Mutational analysis of a minibinder against a MazG-like protein

The target was an NTP pyrophosphohydrolase MazG-like domain-containing protein, or possibly one domain of it. Its binding site was mostly helical and combined aliphatic and aromatic side chains with polar and charged ones.

Target sequence: MLKMENTNHTLKDVQKRVDRYISQFKEGYFSPLALMARLSEETGELAREINHYHGEKPKKATEKENTVEEEVGDMIFVLACLANSLEFDLSDSFEKSMQKFETRDKNRWTRKEGEDSHGN

The binder had 92 residues and met this site with two helices.

Starting binder sequence: SNLTKPERLAALRLEKSMLKTMAAQYMDFRNALIILVDKAVKEAEANGDPQGKINRLKSILGMAQGFYTLVDALSIGISERYDKKIAAVEAE

Predicted structure:
Amino acid sequence: MLKMENTNHTLKDVQKRVDRYISQFKEGYFSPLALMARLSEETGELAREINHYHGEKPKKATEKENTVEEEVGDMIFVLACLANSLEFDLSDSFEKSMQKFETRDKNRWTRKEGEDSHGN
Amino acid sequence: SNLTKPERLAALRLEKSMLKTMAAQYMDFRNALIILVDKAVKEAEANGDPQGKINRLKSILGMAQGFYTLVDALSIGISERYDKKIAAVEAE
Repeated sequence: MLKMENTNHTLKDVQKRVDRYISQFKEGYFSPLALMARLSEETGELAREINHYHGEKPKKATEKENTVEEEVGDMIFVLACLANSLEFDLSDSFEKSMQKFETRDKNRWTRKEGEDSHGN
Repeated sequence: SNLTKPERLAALRLEKSMLKTMAAQYMDFRNALIILVDKAVKEAEANGDPQGKINRLKSILGMAQGFYTLVDALSIGISERYDKKIAAVEAE
């Protein structure tokens, strides 16, 4: 069961906040292709941090211990930039994706029913 | 800029195709990563590793799984937006 966390921040709120931030700059948003390239770069950074953790090399210092969360935050920022640059509502697209996942792709991942509840 | 209508349509279709392909490649990479991290969680639990490590791995797993849906949502938005752009140029 997907749980929308009990938070004060919807995807619309995230898009609005990012747009308010970007609107301070004359350049505005990078092109959609440049943003996708940046998303790929951030994904590589996340993969490297996860591999670092699995490679059994402990991270030093609090900053490095939180690096995965920082990379996730950077990826959310880029996703919001992409949605804003392309002028669409990410929450609407998210709902369509969840409907697809819950009806057509529910067993796409090998999961044990009821044992791995990521949404709580 | 000074592109003809057919050239503008070709560019839009190419851009759409490139963006959709990049999103699909990201989804495949992320699925493999989720399998790896899920295995790490189960091994840590079986080994009796410290709860802090197990919780960190579970957090990483949840974040990776959440991004699947967000990137898929982006791919849907890309398709819809580019289809509108293409239709607008076709109607000129």

All structures and binding effects described here were computed, and none was measured. Each round mutated the best design so far, termed the incumbent, and compared the variant with it. Mutated positions always refer to the binder.

Round 1. The variant with D to E at position 72 and G to P at position 77 was predicted to be a weaker binder than the incumbent. No reliable complex was obtained. Binder D72 had formed a hydrogen bond to target S97 and a salt bridge to target K100, while G77 had grazed target F88 and S93. Proline may have distorted helix 2, or the longer glutamate may have misplaced the charge.

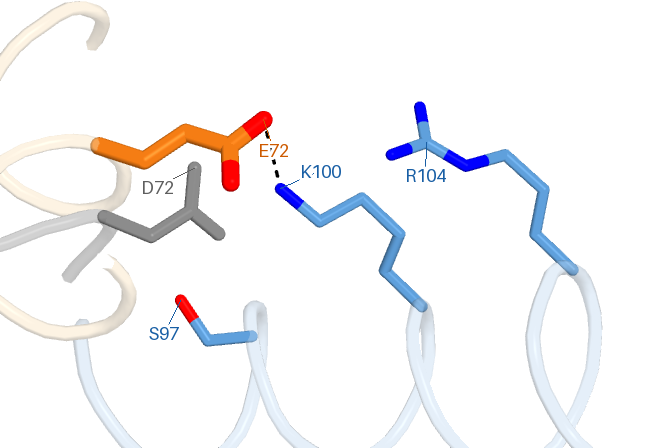
D to E at position 72, with the old side chain in gray, the new one in orange, and target S97, K100 and R104 in blue. Dashes in these pictures mark polar contacts in a single prediction; the text follows the consensus of the predictions, so the two can differ.

Round 2. The form with A to Q at position 40 and G to V at position 77 gripped the target less tightly in the prediction. Its placement was too uncertain to assign contacts. Binder A40 had lain just within reach of target H54, and G77 of target F88 and S93. Either site may have lacked room for a larger residue, and branched valine is also a poor helix former.

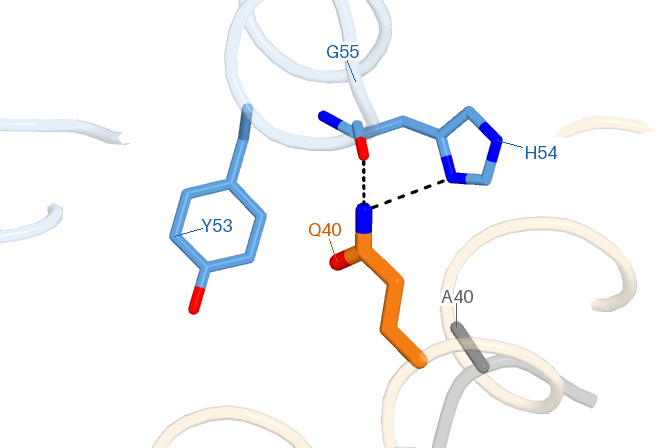
A to Q at position 40, with target Y53, H54 and G55.

Round 3. Predicted affinity after R to K at position 56 and A to Y at position 73 stood below that of the incumbent. The binding mode was unresolved. Binder R56 had rested on target Y53 and paired with target E69, and A73 had fitted against target S93 and F94. Lysine preserved the charge, so crowding by tyrosine was the likelier cause, although this was not tested separately.

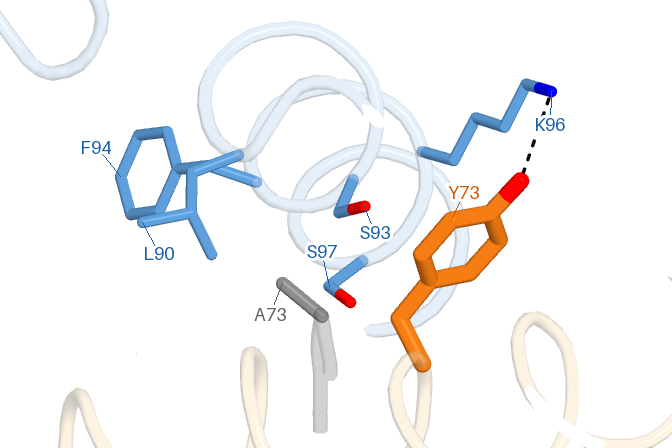
A to Y at position 73, with target L90, S93, F94, K96 and S97.

Round 4. The variant with F to M at position 67 and G to Q at position 77 seemed, as modelled, to bind less strongly than the incumbent. It could not be positioned with confidence. Binder F67 had contacted target M75, I76 and L79, a nonpolar surface that methionine would ordinarily suit. Three different replacements of G77 had now accompanied losses, suggesting little space beside target F88 and S93, though each came with a second mutation.

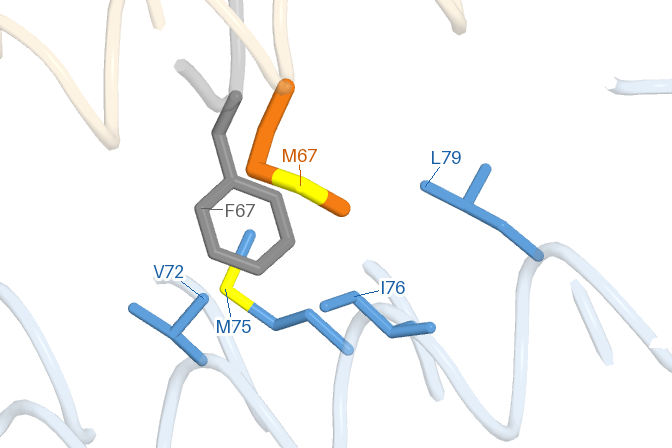
F to M at position 67, with target V72, M75, I76 and L79.

Round 5. With F to W at position 29 and K to L at position 53, the variant was predicted to be about as effective a binder as the incumbent. Binder W29 lost the contacts that F29 had made with target T43 and A47. L53 brushed target Y53, where lysine had made no consistent contact, and binder V37 reached target I50. These shifts may have cancelled or mattered little, and neither mutation was kept.

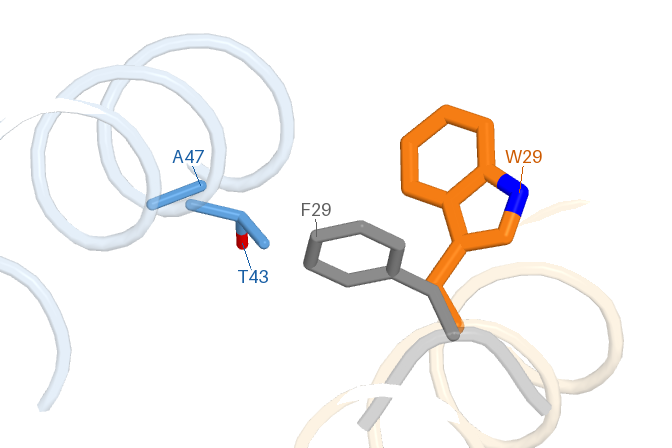
F to W at position 29, with target T43 and A47.

Round 6. The form with Y to R at position 82 was computed to grip the target less tightly. Binder Y82 had leaned on target L86, and the variant yielded no dependable complex. This single mutation suggested that a flexible, charged side chain could not replace the ring against leucine. The starting design remained the incumbent.

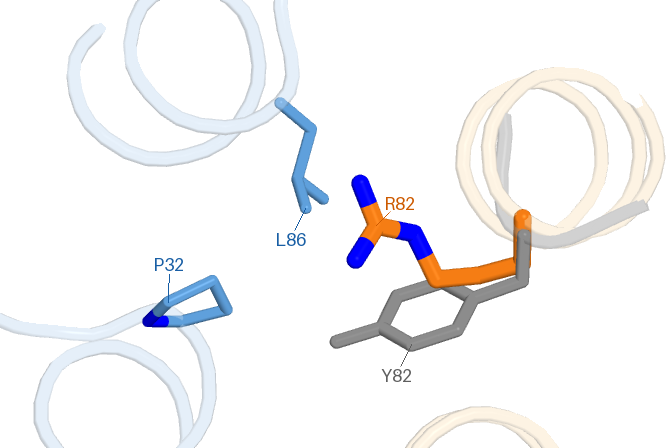
Y to R at position 82, with target P32 and L86.

Round 7. Predicted affinity after R to L at position 30 and I to L at position 60 stood far above that of the incumbent. Binder R30 had lacked a stable partner, whereas L30 settled against target T43. L60 retained the isoleucine's contacts with target I50 and V68 and added E49 and Y53. Binder L33 and V37 also gained target A47 and I50, respectively. Closer nonpolar packing along this target helix probably explained the gain, and both mutations were carried forward.

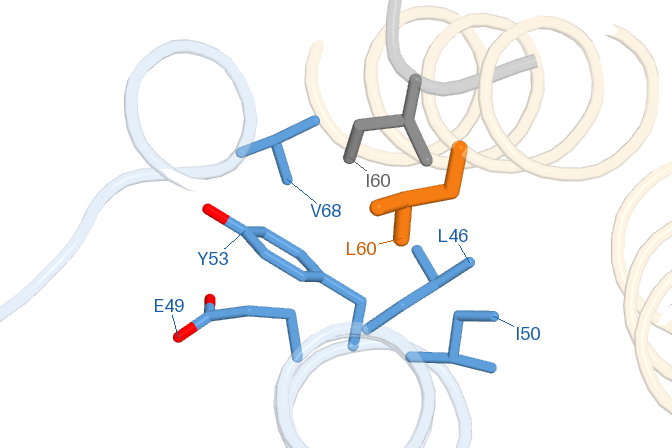
I to L at position 60, with target L46, E49, I50, Y53 and V68.

Round 8. The variant with K to R at position 53 appeared in the model to bind about as strongly as the incumbent. Lysine had only skimmed target Y53, and arginine donated a hydrogen bond to its backbone. Such a bond may gain little over bonding to water. Lysine was retained.

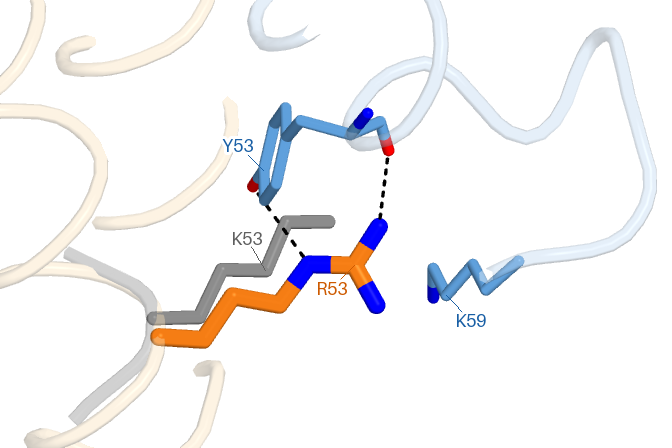
K to R at position 53, with target Y53 and K59.

Round 9. As a variant of the incumbent, Y to I at position 26 was predicted to be a stronger binder. Tyrosine had contacted target M36, L39 and S40 and hydrogen-bonded to the M36 backbone. Isoleucine kept only L39 and S40, while binder L74 took up contact with target M36. Elsewhere, binder D38 lost a hydrogen bond to target T110, and binder E80 approached the like-charged target D92. A better fit for the compact side chain apparently outweighed these costs, and the variant became the incumbent.

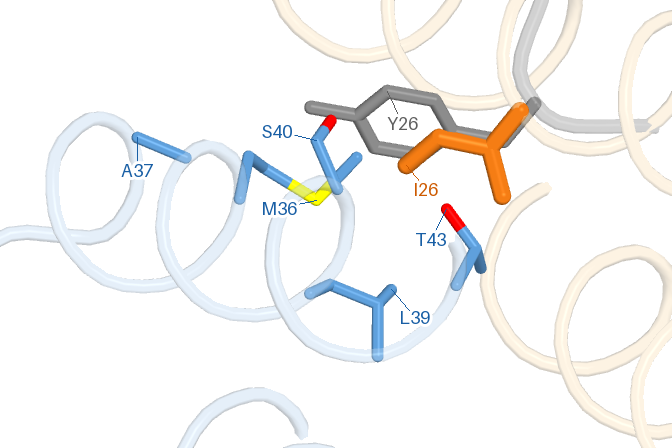
Y to I at position 26, with target M36, A37, L39, S40 and T43.

Round 10. The form with R to Y at position 56 was expected to grip the target about as tightly as the incumbent. Arginine had lain against target Y53 and V68 and formed a salt bridge with target E69. Tyrosine instead contacted target E49 and hydrogen-bonded to it. The salt bridge thus seemed replaceable, but the exchange offered no advantage and was not adopted.

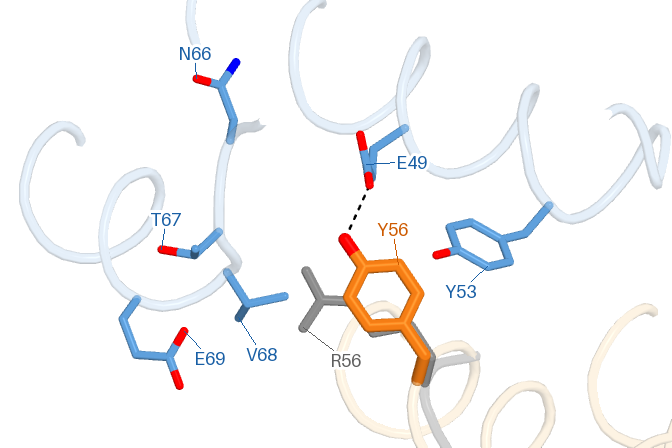
R to Y at position 56, with target E49, Y53, V68 and E69.

Round 11. Computed affinity after L to F at position 36 and Y to W at position 68 stood roughly level with that of the incumbent. Binder F36 firmed up marginal contacts with target I50 and H54. W68 kept the tyrosine's packing against target F101, R108 and W109 but lost its hydrogen bond to R108. Binder I78 also reached target L86, and binder E80 was no longer close to target D92. The larger rings brought no evident net benefit and were not retained.

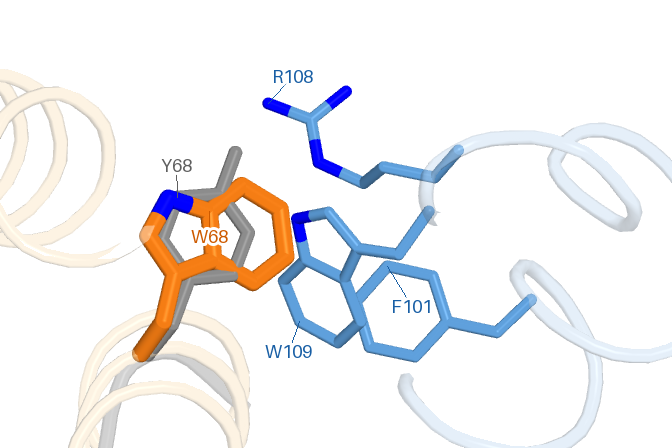
Y to W at position 68, with target F101, R108 and W109.

Round 12. The variant with I to Y at position 26 and L to I at position 74 seemed, by prediction, to bind less strongly than the incumbent. Binder Y26 recovered its packing and backbone hydrogen bond with target M36. Position 74 exchanged target M36 for L90 while keeping L79, L82 and F88. The loss was consistent with reversing round 9, although I74 may have contributed. Both mutations were discarded.

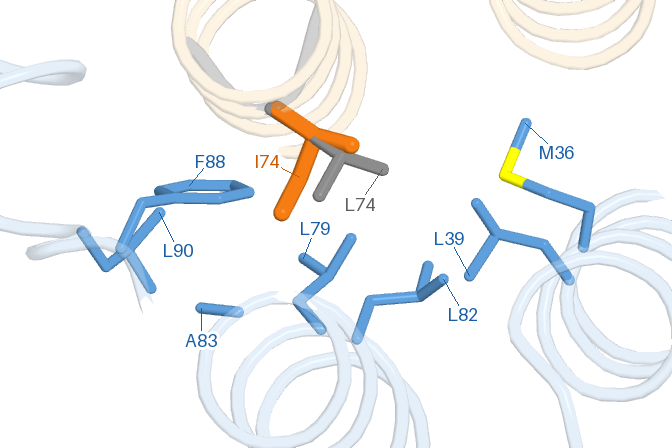
L to I at position 74, with target M36, L79, L82, F88 and L90.

Round 13. With F to R at position 29 and F to L at position 67, the variant was predicted to be a stronger binder than the incumbent. Binder R29 kept target T43, gave up A47 and hydrogen-bonded to the backbone of target S40. L67 kept target V72 and M75 but lost L46. Binder L19 gained target L33 and M36, and binder M22 shifted from target L33 to A37, while binder V37 and L60 lost target I50 and E49, respectively. The spread of changes suggested that the helices had resettled. Both mutations were carried forward, with their separate contributions unknown.

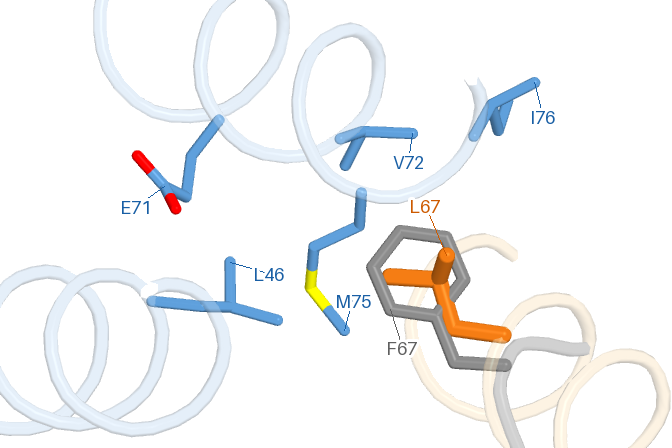
F to L at position 67, with target L46, V72, M75 and I76.

Round 14. The form with L to I at position 60 and T to K at position 69 gripped the modelled target about as tightly as the incumbent. Binder I60 kept target Y53 and traded V68 for I50. K69 kept target M98 and F101, traded F94 for W109, and hydrogen-bonded through its backbone to target S97. Binder D38 regained its bond to target T110. Tolerance of I60 hinted that L30 had mattered more in round 7, though K69 could have masked a loss. Neither mutation was kept.

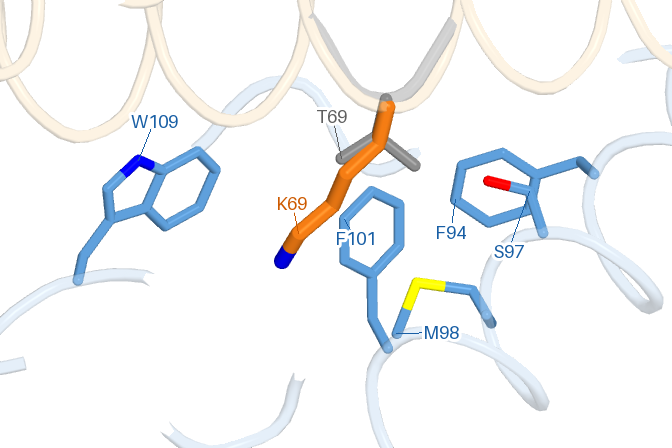
T to K at position 69, with target F94, S97, M98, F101 and W109.

Round 15. Expected affinity after A to W at position 24 and D to E at position 28 was about level with that of the incumbent. Neither position engaged the target consistently before or after mutation, which probably explained the result. Binder R29 gained a hydrogen bond to target S40, but the incumbent was unchanged.

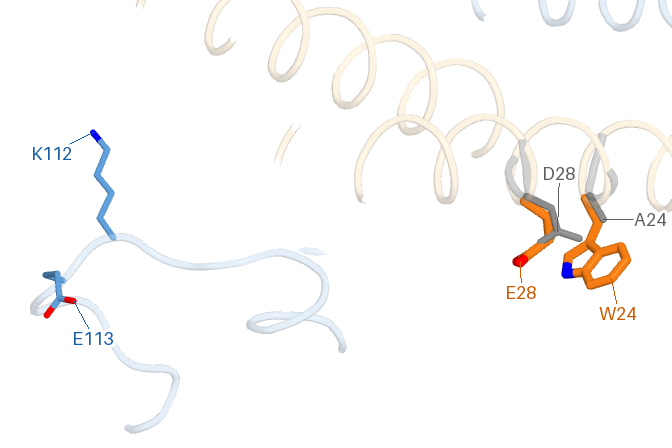
A to W at position 24 and D to E at position 28, with target K112 and E113.

Round 16. The variant with M to I at position 18 appeared, as computed, to bind about as strongly as the incumbent. Both side chains rested on target L33, suggesting that either nonpolar shape sufficed. The bond from binder D38 to target T110 returned without apparent benefit, and methionine was retained.

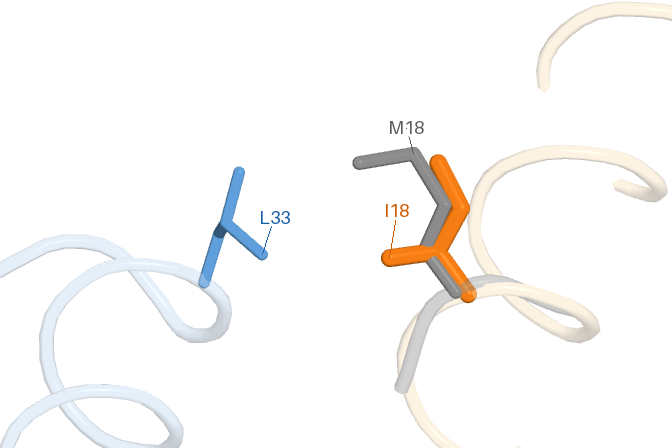
M to I at position 18, with target L33.

Round 17. As a variant of the incumbent, L to F at position 57 was predicted to be a similarly effective binder. Phenylalanine turned a glancing contact with target Y53 into fuller packing. Binder I76 also reached target S93, and binder D38 bonded to target T110. The contacts did not explain why these additions brought no gain. The mutation was not adopted.

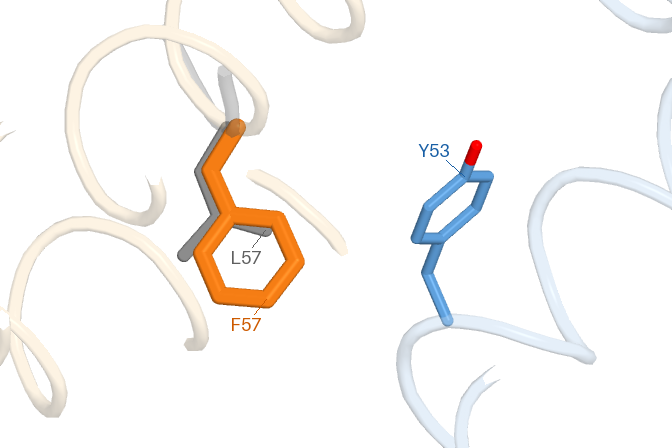
L to F at position 57, with target Y53.

The best design was that of round 13, which was predicted to bind far more strongly than the start. It carried Y to I at position 26, F to R at position 29, R to L at position 30, I to L at position 60 and F to L at position 67, and its interface was modelled with confidence.

Final binder sequence: SNLTKPERLAALRLEKSMLKTMAAQIMDRLNALIILVDKAVKEAEANGDPQGKINRLKSLLGMAQGLYTLVDALSIGISERYDKKIAAVEAE

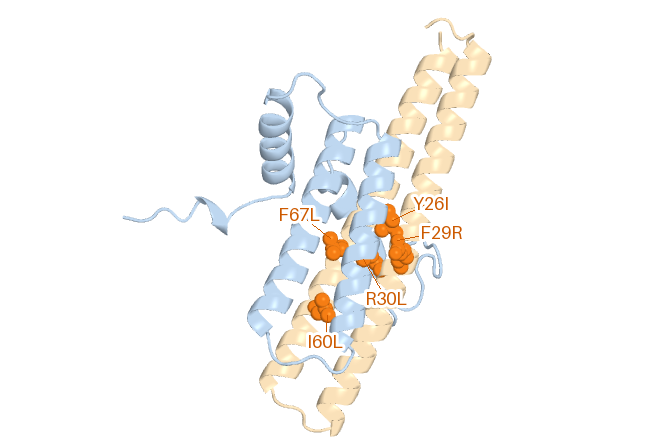
The final complex, with the target in pale blue, the binder in pale orange and the side chains that differ from the start as orange spheres.

On binder helix 1, the predictions favored medium-sized nonpolar side chains: M18, L19 and M22 against the target stretch from P32 to A37, I26 against target L39, S40 and T43, L30 against target T43, and L33 against target A47 and I50. Only I26 was shown to help as a single mutation. R29, introduced in a pair, combined packing with a hydrogen bond to the target backbone.

On helix 2, the favored design placed aliphatic residues at positions 60, 63 and 67 over target Y53, V68, V72 and M75, and leucines at 70 and 74 around target L79. An aromatic residue at 68 met target F101 and W109, and tyrosine at 82 met target L86. Binder D72, E80 and R81 paired with target K100, K96 and E87, respectively, although these salt bridges were not tested individually.

The predictions argued against tyrosine at position 26 and arginine at 82. On the evidence of paired mutations, they also favored keeping A73 small and G77 as glycine. Larger rings at positions 36, 57 and 68, an extra hydrogen bond from 53, and mutations away from the interface gave no predicted advantage.